# Side-chain replacements in a minibinder against HxlR

The target was the HTH-type transcriptional activator HxlR from Bacteroidota.

Target sequence: MKKESSTNSANDTILQNYCNAHKILSKISGRWKVSILFALNENILSYSDFKTVLPSSITDRILAKQLKELQEAELIENNKDKTKSEYFLTETGKKVLSLLQFINELDFN

Starting binder sequence: SNLTPEEQRKAQQFLDEFDYYFERLTELVARKKGLTPEEAIEKYMDELAEGAEEQEDLVAQMVEAGASSDEIKAVLDQQAEAYFERVFLQ

Computed backbone of the complex, before any changes:
């Protein structure tokens, strides 16, 4: 049930959004998670595709860890029933990417 | 404040040995299953990641105890074999 907007309700909404934003940021914290989410924009990528599009300094252990954490956060999924891994954004992952795209469009320079 | 030089060296050793284990386990799985290493990662990502996570405390303990890289790698080779038998020979 959504809350109506009033002065006190607006303050509660702001605090809820701050707490939710903190949770989202913690789920995408780390050097590589943002890059992975952008790479999945309207794409389905295999593990080897990530190795091609991400900087070569990422190790297999680090990439596997990032993908596993993004899956646990329910931001991406892997179609494991296929013979080849196929990663894609969940609906929540699409929302997070949209937020990141908006941030990326801000001109701070 | 920041880590001392010795703490930085141990932290880097931990990361290097941890990366070694993941690569070693991957190569073992790939060889046993007739796959390339990338194919093994693509097919067995969850199992490989879980296997690496299981060794985190052991690697940290050996690094903190001052074990040499050769000693650590020998133990990790044995751990990879044991993990493969427990998880992949089902």
């Amino acid at each position: 049930m959504k809350k109506e907007s009033s002065t006190n309700s607006a303050n509660d909404t702001i605090l809820q959004n701050y707490c939710n934003a903190h949770k989202i940021l913690s789920k995408i914290s780390g050097r590589w998670k943002v890059s992975i989410l952008f790479a999945l924009n309207e794409n389905i990528l295999s593990y080897s595709d990530f190795k091609t599009v991400l900087p070569s300094s990422i190790t297999d252990r680090i990439l596997a860890k990032q993908l596993k954490e993004l899956q646990e956060a329910e931001l991406i999924e892997n179609n494991k029933d296929k013979t080849k891994s196929e990663y894609f954004l969940t609906e929540t992952g699409k929302k997070v990417l949209s937020l990141l795209q908006f941030i990326n469009e801000l001109d701070f320079n | 404040s920041n880590l001392t030089p010795e703490e930085q060296r141990k932290a880097q050793q931990f990361l290097d040995e941890f990366d070694y284990y993941f690569e070693r386990l991957t190569e073992l799985v790939a060889r046993k299953k007739g796959l390339t290493p990338e194919e093994a990662i693509e097919k067995y990502m969850d199992e490989l990641a879980e296997g690496a996570e299981e060794q985190e405390d052991l690697v940290a303990q050996m690094v903190e105890a001052g074990a040499s890289s050769d000693e650590i790698k020998a133990v990790l080779d044995q751990q990879a074999e044991a993990y493969f038998e427990r998880v992949f020979l089902q």

All structures and outcomes described here were predicted computationally, and none was verified by experiment.

## Contacts around target Y47 and R61

The first design made the replacement E42→F in the binder's second helix, where the glutamate had rested against target Y47 and K84 and formed hydrogen bonds with target S48, including its backbone. Predicted affinity was about the same, so E42 was retained. The phenylalanine lay against target N78, K84, S85 and Y87, while binder D46 lost its salt bridge to target K80. The ring's new packing may have roughly offset the polar interactions given up.

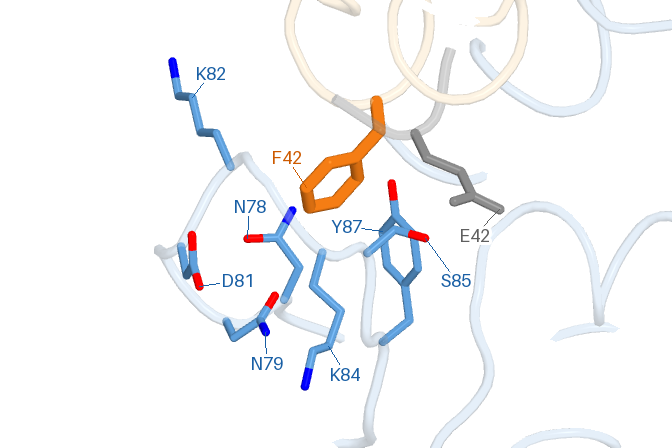
Replacement E42→F, with the old side chain in gray, the new one in orange, and target N78, N79, D81, K82, K84, S85 and Y87 in blue. These views use one predicted model apiece and draw its polar contacts as dashes; the text goes by what most predictions agree on, which may be fewer bonds.

The next design combined F18→Y and D19→N in the first helix. Binder F18 had leaned on target R61, while D19 had formed a salt bridge with that arginine and both touched and hydrogen-bonded to target T59. Computed binding went down relative to the starting design, and neither replacement was kept. The binder could not be placed reliably on the target. Removing the negative charge beside R61 was a plausible cause, although its effect could not be separated from that of the added hydroxyl.

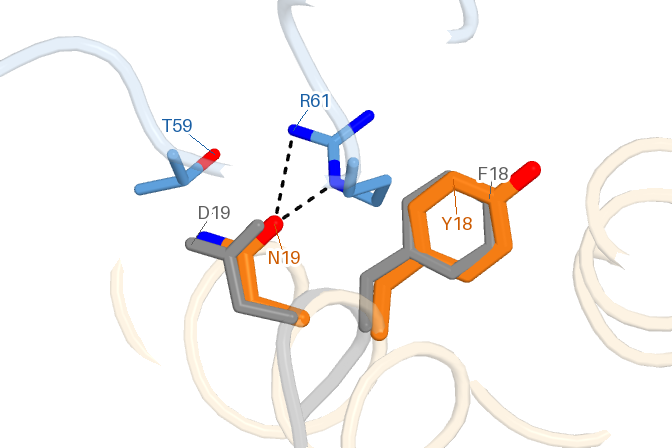
Replacements F18→Y and D19→N, with target T59 and R61.

One helical turn further along, F22→N exchanged a ring that had lain across target D60, R61 and A64 for a small amide. This was computed to be unfavorable, and F22 stayed. No dependable bound arrangement emerged, but asparagine was probably too short and polar to cover the alanine and the hydrocarbon portions of its charged neighbors.

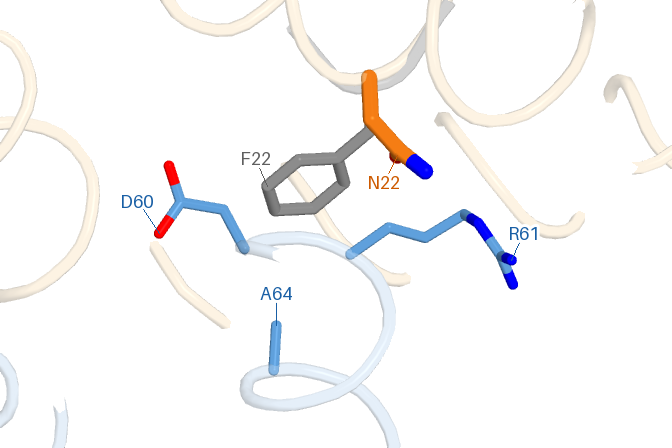
Replacement F22→N laid onto the earlier design's pose, with target D60, R61 and A64.

The replacement E42→K reversed the charge of the binder glutamate that met target Y47, S48 and K84. Predicted affinity was lower than for the starting design, which remained the best design so far. The position of the binder was uncertain. Since an uncharged phenylalanine had been tolerated here, the likelier problem was the arrival of a positive charge near the target's lysines, rather than the loss of the acid itself.

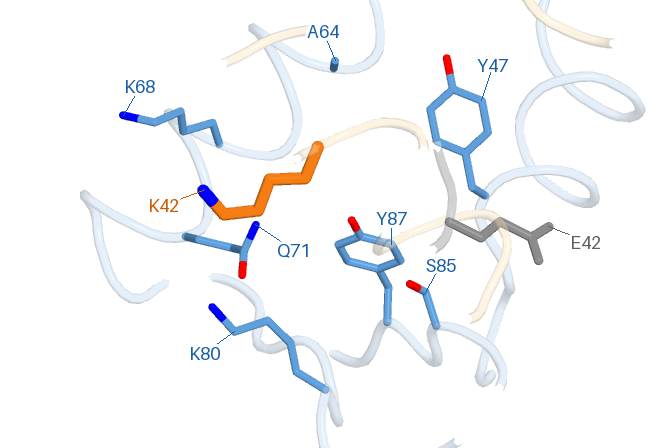
Replacement E42→K superimposed on the earlier design's pose, with target Y47, A64, K68, Q71, K80, S85 and Y87.

In the first helix, L15→D put an aspartate in place of a leucine that had only grazed target R61. Computed binding went up, and this became the best design so far. D15 formed a salt bridge with R61, the arginine that binder D19 also engaged. The gain probably came from turning a marginal hydrophobic contact into a pairing of opposite charges.

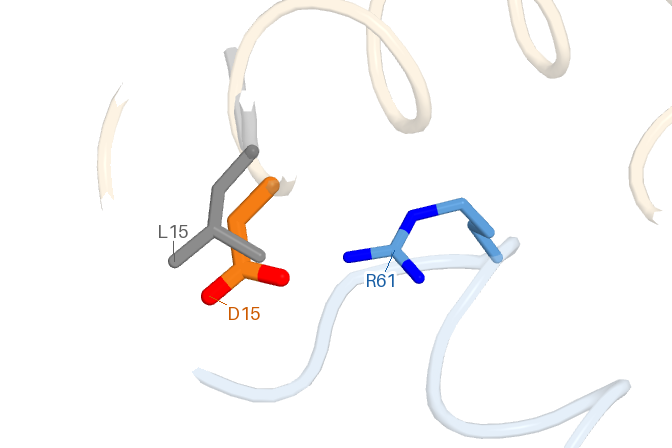
Replacement L15→D, with target R61.

## The target's lysines and the flank of R61

With D15 in place, D46→Q removed the charge from the second-helix residue that had formed a salt bridge with target K80. Predicted affinity was far lower, and the aspartate was retained. The prediction gave no trustworthy placement of the binder. Loss of the K80 bridge alone seemed an incomplete explanation, because it had also disappeared with E42→F at no net cost. A short acidic side chain may have mattered more generally in a region bordered by target K68 and K80.

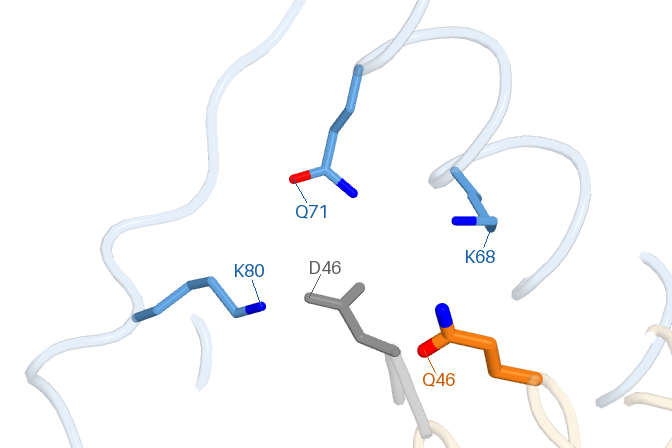
Replacement D46→Q laid onto the earlier design's pose, with target K68, Q71 and K80.

Another design paired F18→M in the first helix with E38→D in the second. Binder F18 had packed against target R61, whereas E38 had made only glancing contact with target S48. The pair was computed to be strongly favorable, and both replacements joined D15 in the best design so far. M18 still lay against R61, and D38 formed a salt bridge with target K51, although it also sat near the like charge of target D60. The shorter acid may have been better placed to meet the lysine, and the flexible methionine may have suited the arginine, but neither replacement was tested alone.

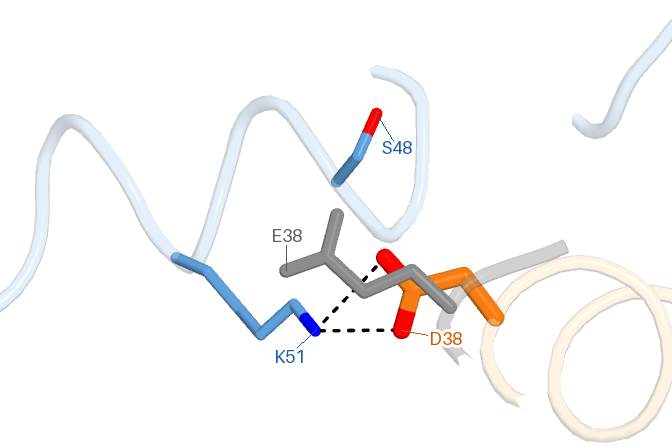
Replacement E38→D, with target S48 and K51.

## The target helix at A64, K65 and K68

The replacement A49→V enlarged a second-helix alanine that had touched target K68. Predicted affinity was higher, and V49 was carried forward in the best design so far. The valine reached target A64 and K65 as well as K68. Binder M45 and D46 also gained packing against K68, and binder E42 gained a hydrogen bond to the backbone of target Y47. The branched side chain probably filled space left open by alanine, against a surface made partly nonpolar by the lysines' hydrocarbon stems.

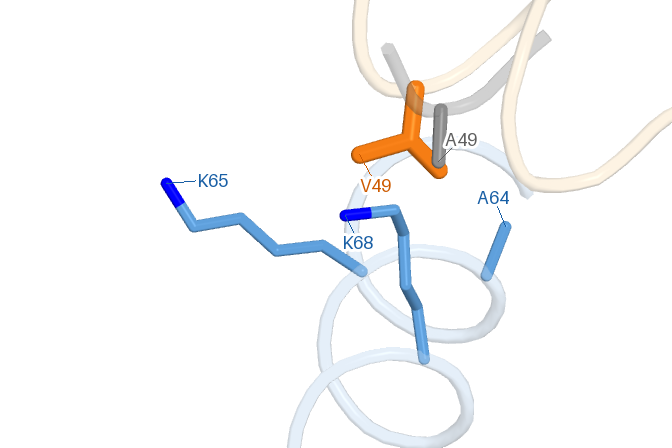
Replacement A49→V, with target A64, K65 and K68.

Next, V49→L lengthened the side chain that now spanned target A64, K65 and K68. Computed binding was essentially unchanged, so valine remained. Leucine touched the same residues, and binder D46 gained a salt bridge to K68. However, binder F22 lost contact with target A64, and binder M45 with target L67 and K68. The extra bulk appeared to be accommodated through an even trade among neighboring contacts.

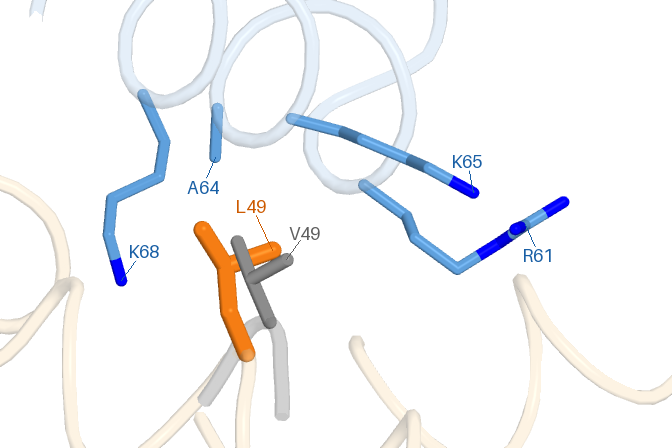
Replacement V49→L, with target R61, A64, K65 and K68.

With V49→M, an unbranched chain took the valine's place against target A64, K65 and K68. The replacement was computed to be unfavorable and was dropped. Methionine kept A64 and K65 but no longer touched K68. Binder F22 also parted from target A64, binder M45 from target L67, and binder E42 lost its hydrogen bond to the backbone of target Y47. The longer chain may have covered this patch less well while loosening the fit nearby.

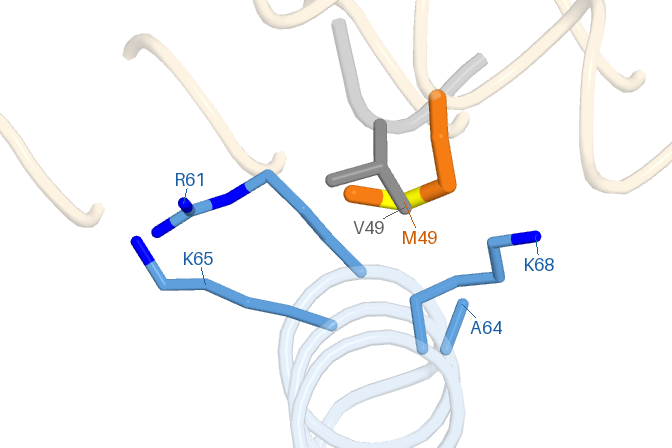
Replacement V49→M, with target R61, A64, K65 and K68.

## The binder's periphery and the target surface from D60 to K68

One design combined M18→A, which shortened a binder side chain resting on target R61, with A67→K, in a binder loop that had no persistent contact with the target. Predicted affinity stayed about level with the best design so far, and neither replacement was adopted. Binder A18 still touched R61, while K67 found no steady partner. Unless the two effects cancelled, a large side chain was apparently unnecessary at position 18.

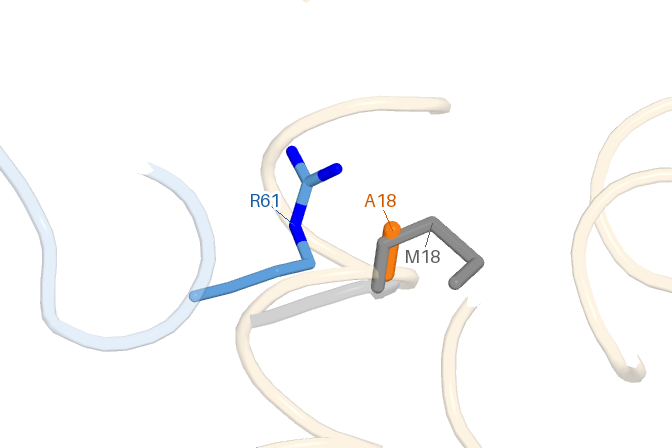
Replacement M18→A, with target R61.

The replacement Y21→F removed the hydroxyl from a first-helix tyrosine that made no lasting contact with the target. It was computed to be neutral, and Y21 was kept. Phenylalanine likewise stayed out of the interface, which probably explained why the hydroxyl made so little difference.

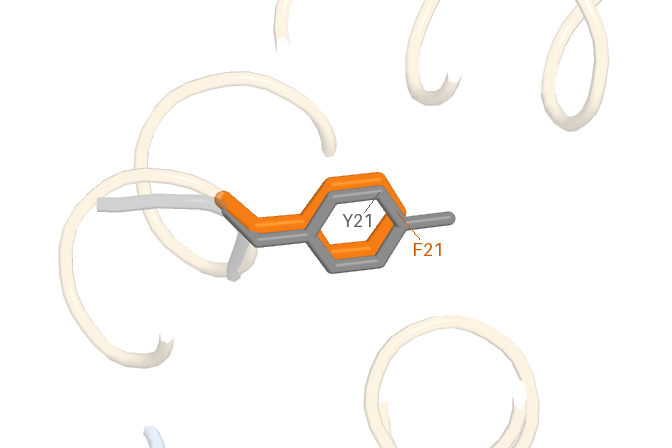
Replacement Y21→F, with no target residue close enough to be drawn.

The following design introduced E23→D in the binder's first helix and Q79→R in its third, where neither original residue had steadily touched the target. Computed binding hardly moved, and the pair was set aside. Binder D23 lay near the like charge of target D60, R79 remained unengaged, and binder E42 lost a hydrogen bond to target S85. These apparent drawbacks were presumably too minor to affect the result.

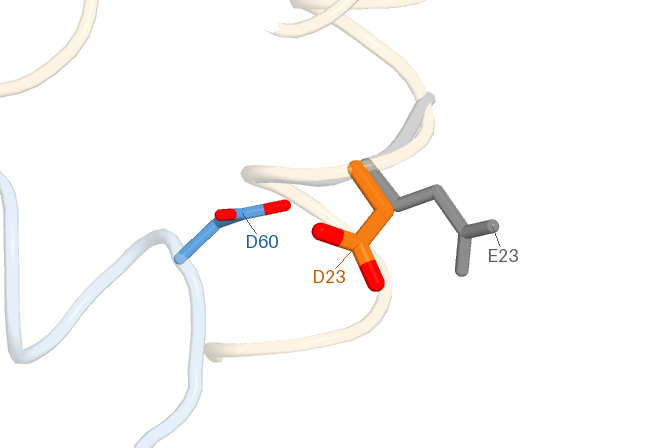
Replacement E23→D, with target D60.

In the second helix, V49→R placed a long, positively charged side chain where valine had contacted target A64, K65 and K68. Predicted affinity was lower, and V49 stayed. The arginine packed only against K68, close to that lysine's own positive charge. Binder D46 gained a salt bridge to K68, but it and M45 lost their packing there, and binder E42 lost its hydrogen bond to target S85. Repulsion and poorer nonpolar coverage probably both contributed.

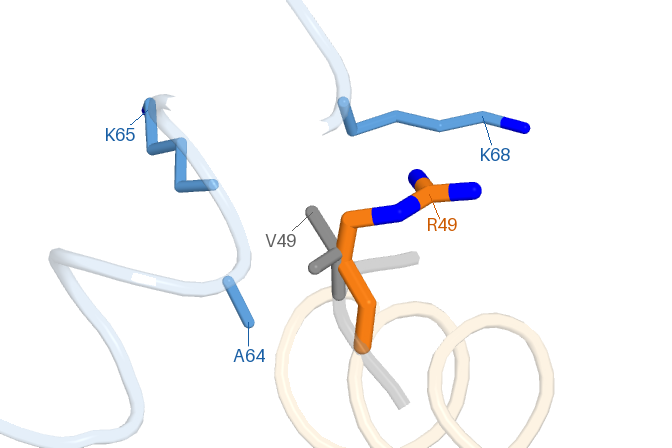
Replacement V49→R, with target A64, K65 and K68.

Further along that binder helix, Q61→E added a negative charge at a position with no stable target contact. There was no appreciable change in computed binding, and the glutamine was retained. The glutamate also lacked a partner, suggesting that extra negative charge was of little use unless it lay within reach of a basic target residue.

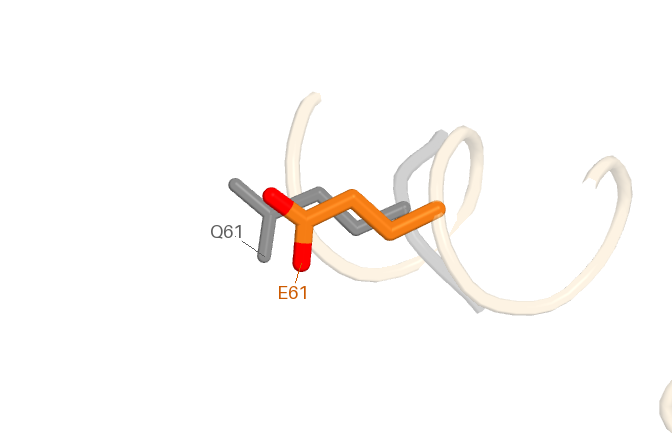
Replacement Q61→E, with no target residue near enough to be shown.

The replacement V49→Y set an aromatic ring in the valine's site against target A64, K65 and K68. Computed binding went down, leaving the best design so far unchanged. Tyrosine touched K65 and K68 but missed A64. Binder E53 lost its salt bridge to target K65, along with its proximity to the like charge of target E69. Binder D46 traded packing against K68 for a salt bridge, and binder D38 gained packing against target K51. The ring was probably too bulky to sit as closely as valine had.

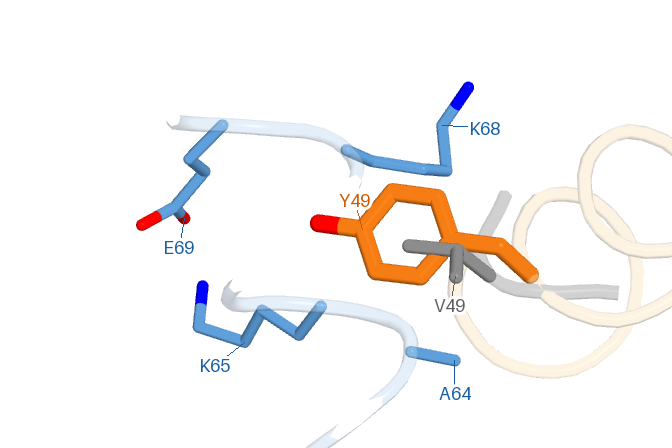
Replacement V49→Y, with target A64, K65, K68 and E69.

In the first helix, F22→Y added a hydroxyl to the ring that covered target D60, R61 and A64. This was computed to be unfavorable, and phenylalanine was kept. Tyrosine still met D60 and R61 but lost A64, while binder M45 lost contact with target K68. Together with the asparagine result, this suggested that the site preferred a wholly nonpolar side chain of about phenylalanine's size.

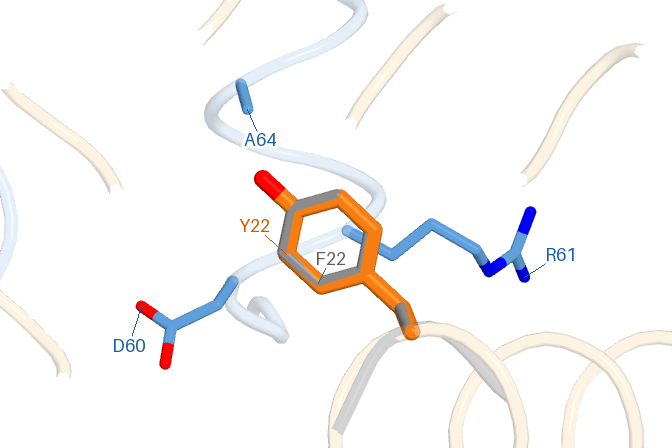
Replacement F22→Y, with the old binder laid onto the new pose beside target D60, R61 and A64.

## The interface as a whole

The best design overall carried L15→D, F18→M, E38→D and A49→V. Its predicted affinity was far higher than that of the starting design, and its interface was modelled with confidence.

Final binder sequence: SNLTPEEQRKAQQFDDEMDYYFERLTELVARKKGLTPDEAIEKYMDELVEGAEEQEDLVAQMVEAGASSDEIKAVLDQQAEAYFERVFLQ

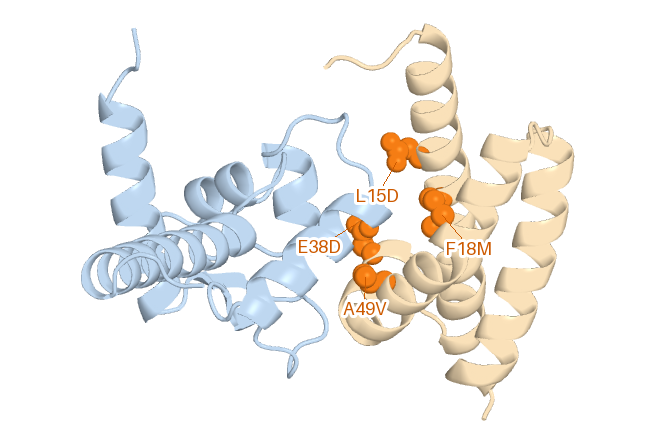
The final complex, with the target in pale blue, the binder in pale orange, and side chains that differ from the start as orange spheres.

The predictions favored a binder that combined nonpolar packing with acids placed beside the target's basic residues. Binder F22, I41, M45 and V49 covered target Y47 and the helical surface from D60 to K68, although I41 and M45 were never varied. Position 22 did best with phenylalanine, and position 49 with a branched aliphatic residue, valine or leucine, that reached target A64, K65 and K68 together.

Around this core, binder D15 and D19 paired with target R61, binder D38 with target K51, and binder E53 with target K65. Aspartate was strongly preferred to glutamine at binder position 46, beside target K68. Position 42 accepted either a hydrogen-bonding glutamate or a phenylalanine, and position 18 appeared to accept methionine or alanine.

The predictions disfavored positive charge at binder positions 42 and 49, neutralizing D46, and the paired replacement that neutralized D19. They also disfavored asparagine or tyrosine at position 22, and alanine, methionine or tyrosine in place of V49. Replacements away from the contact surface offered no computed advantage.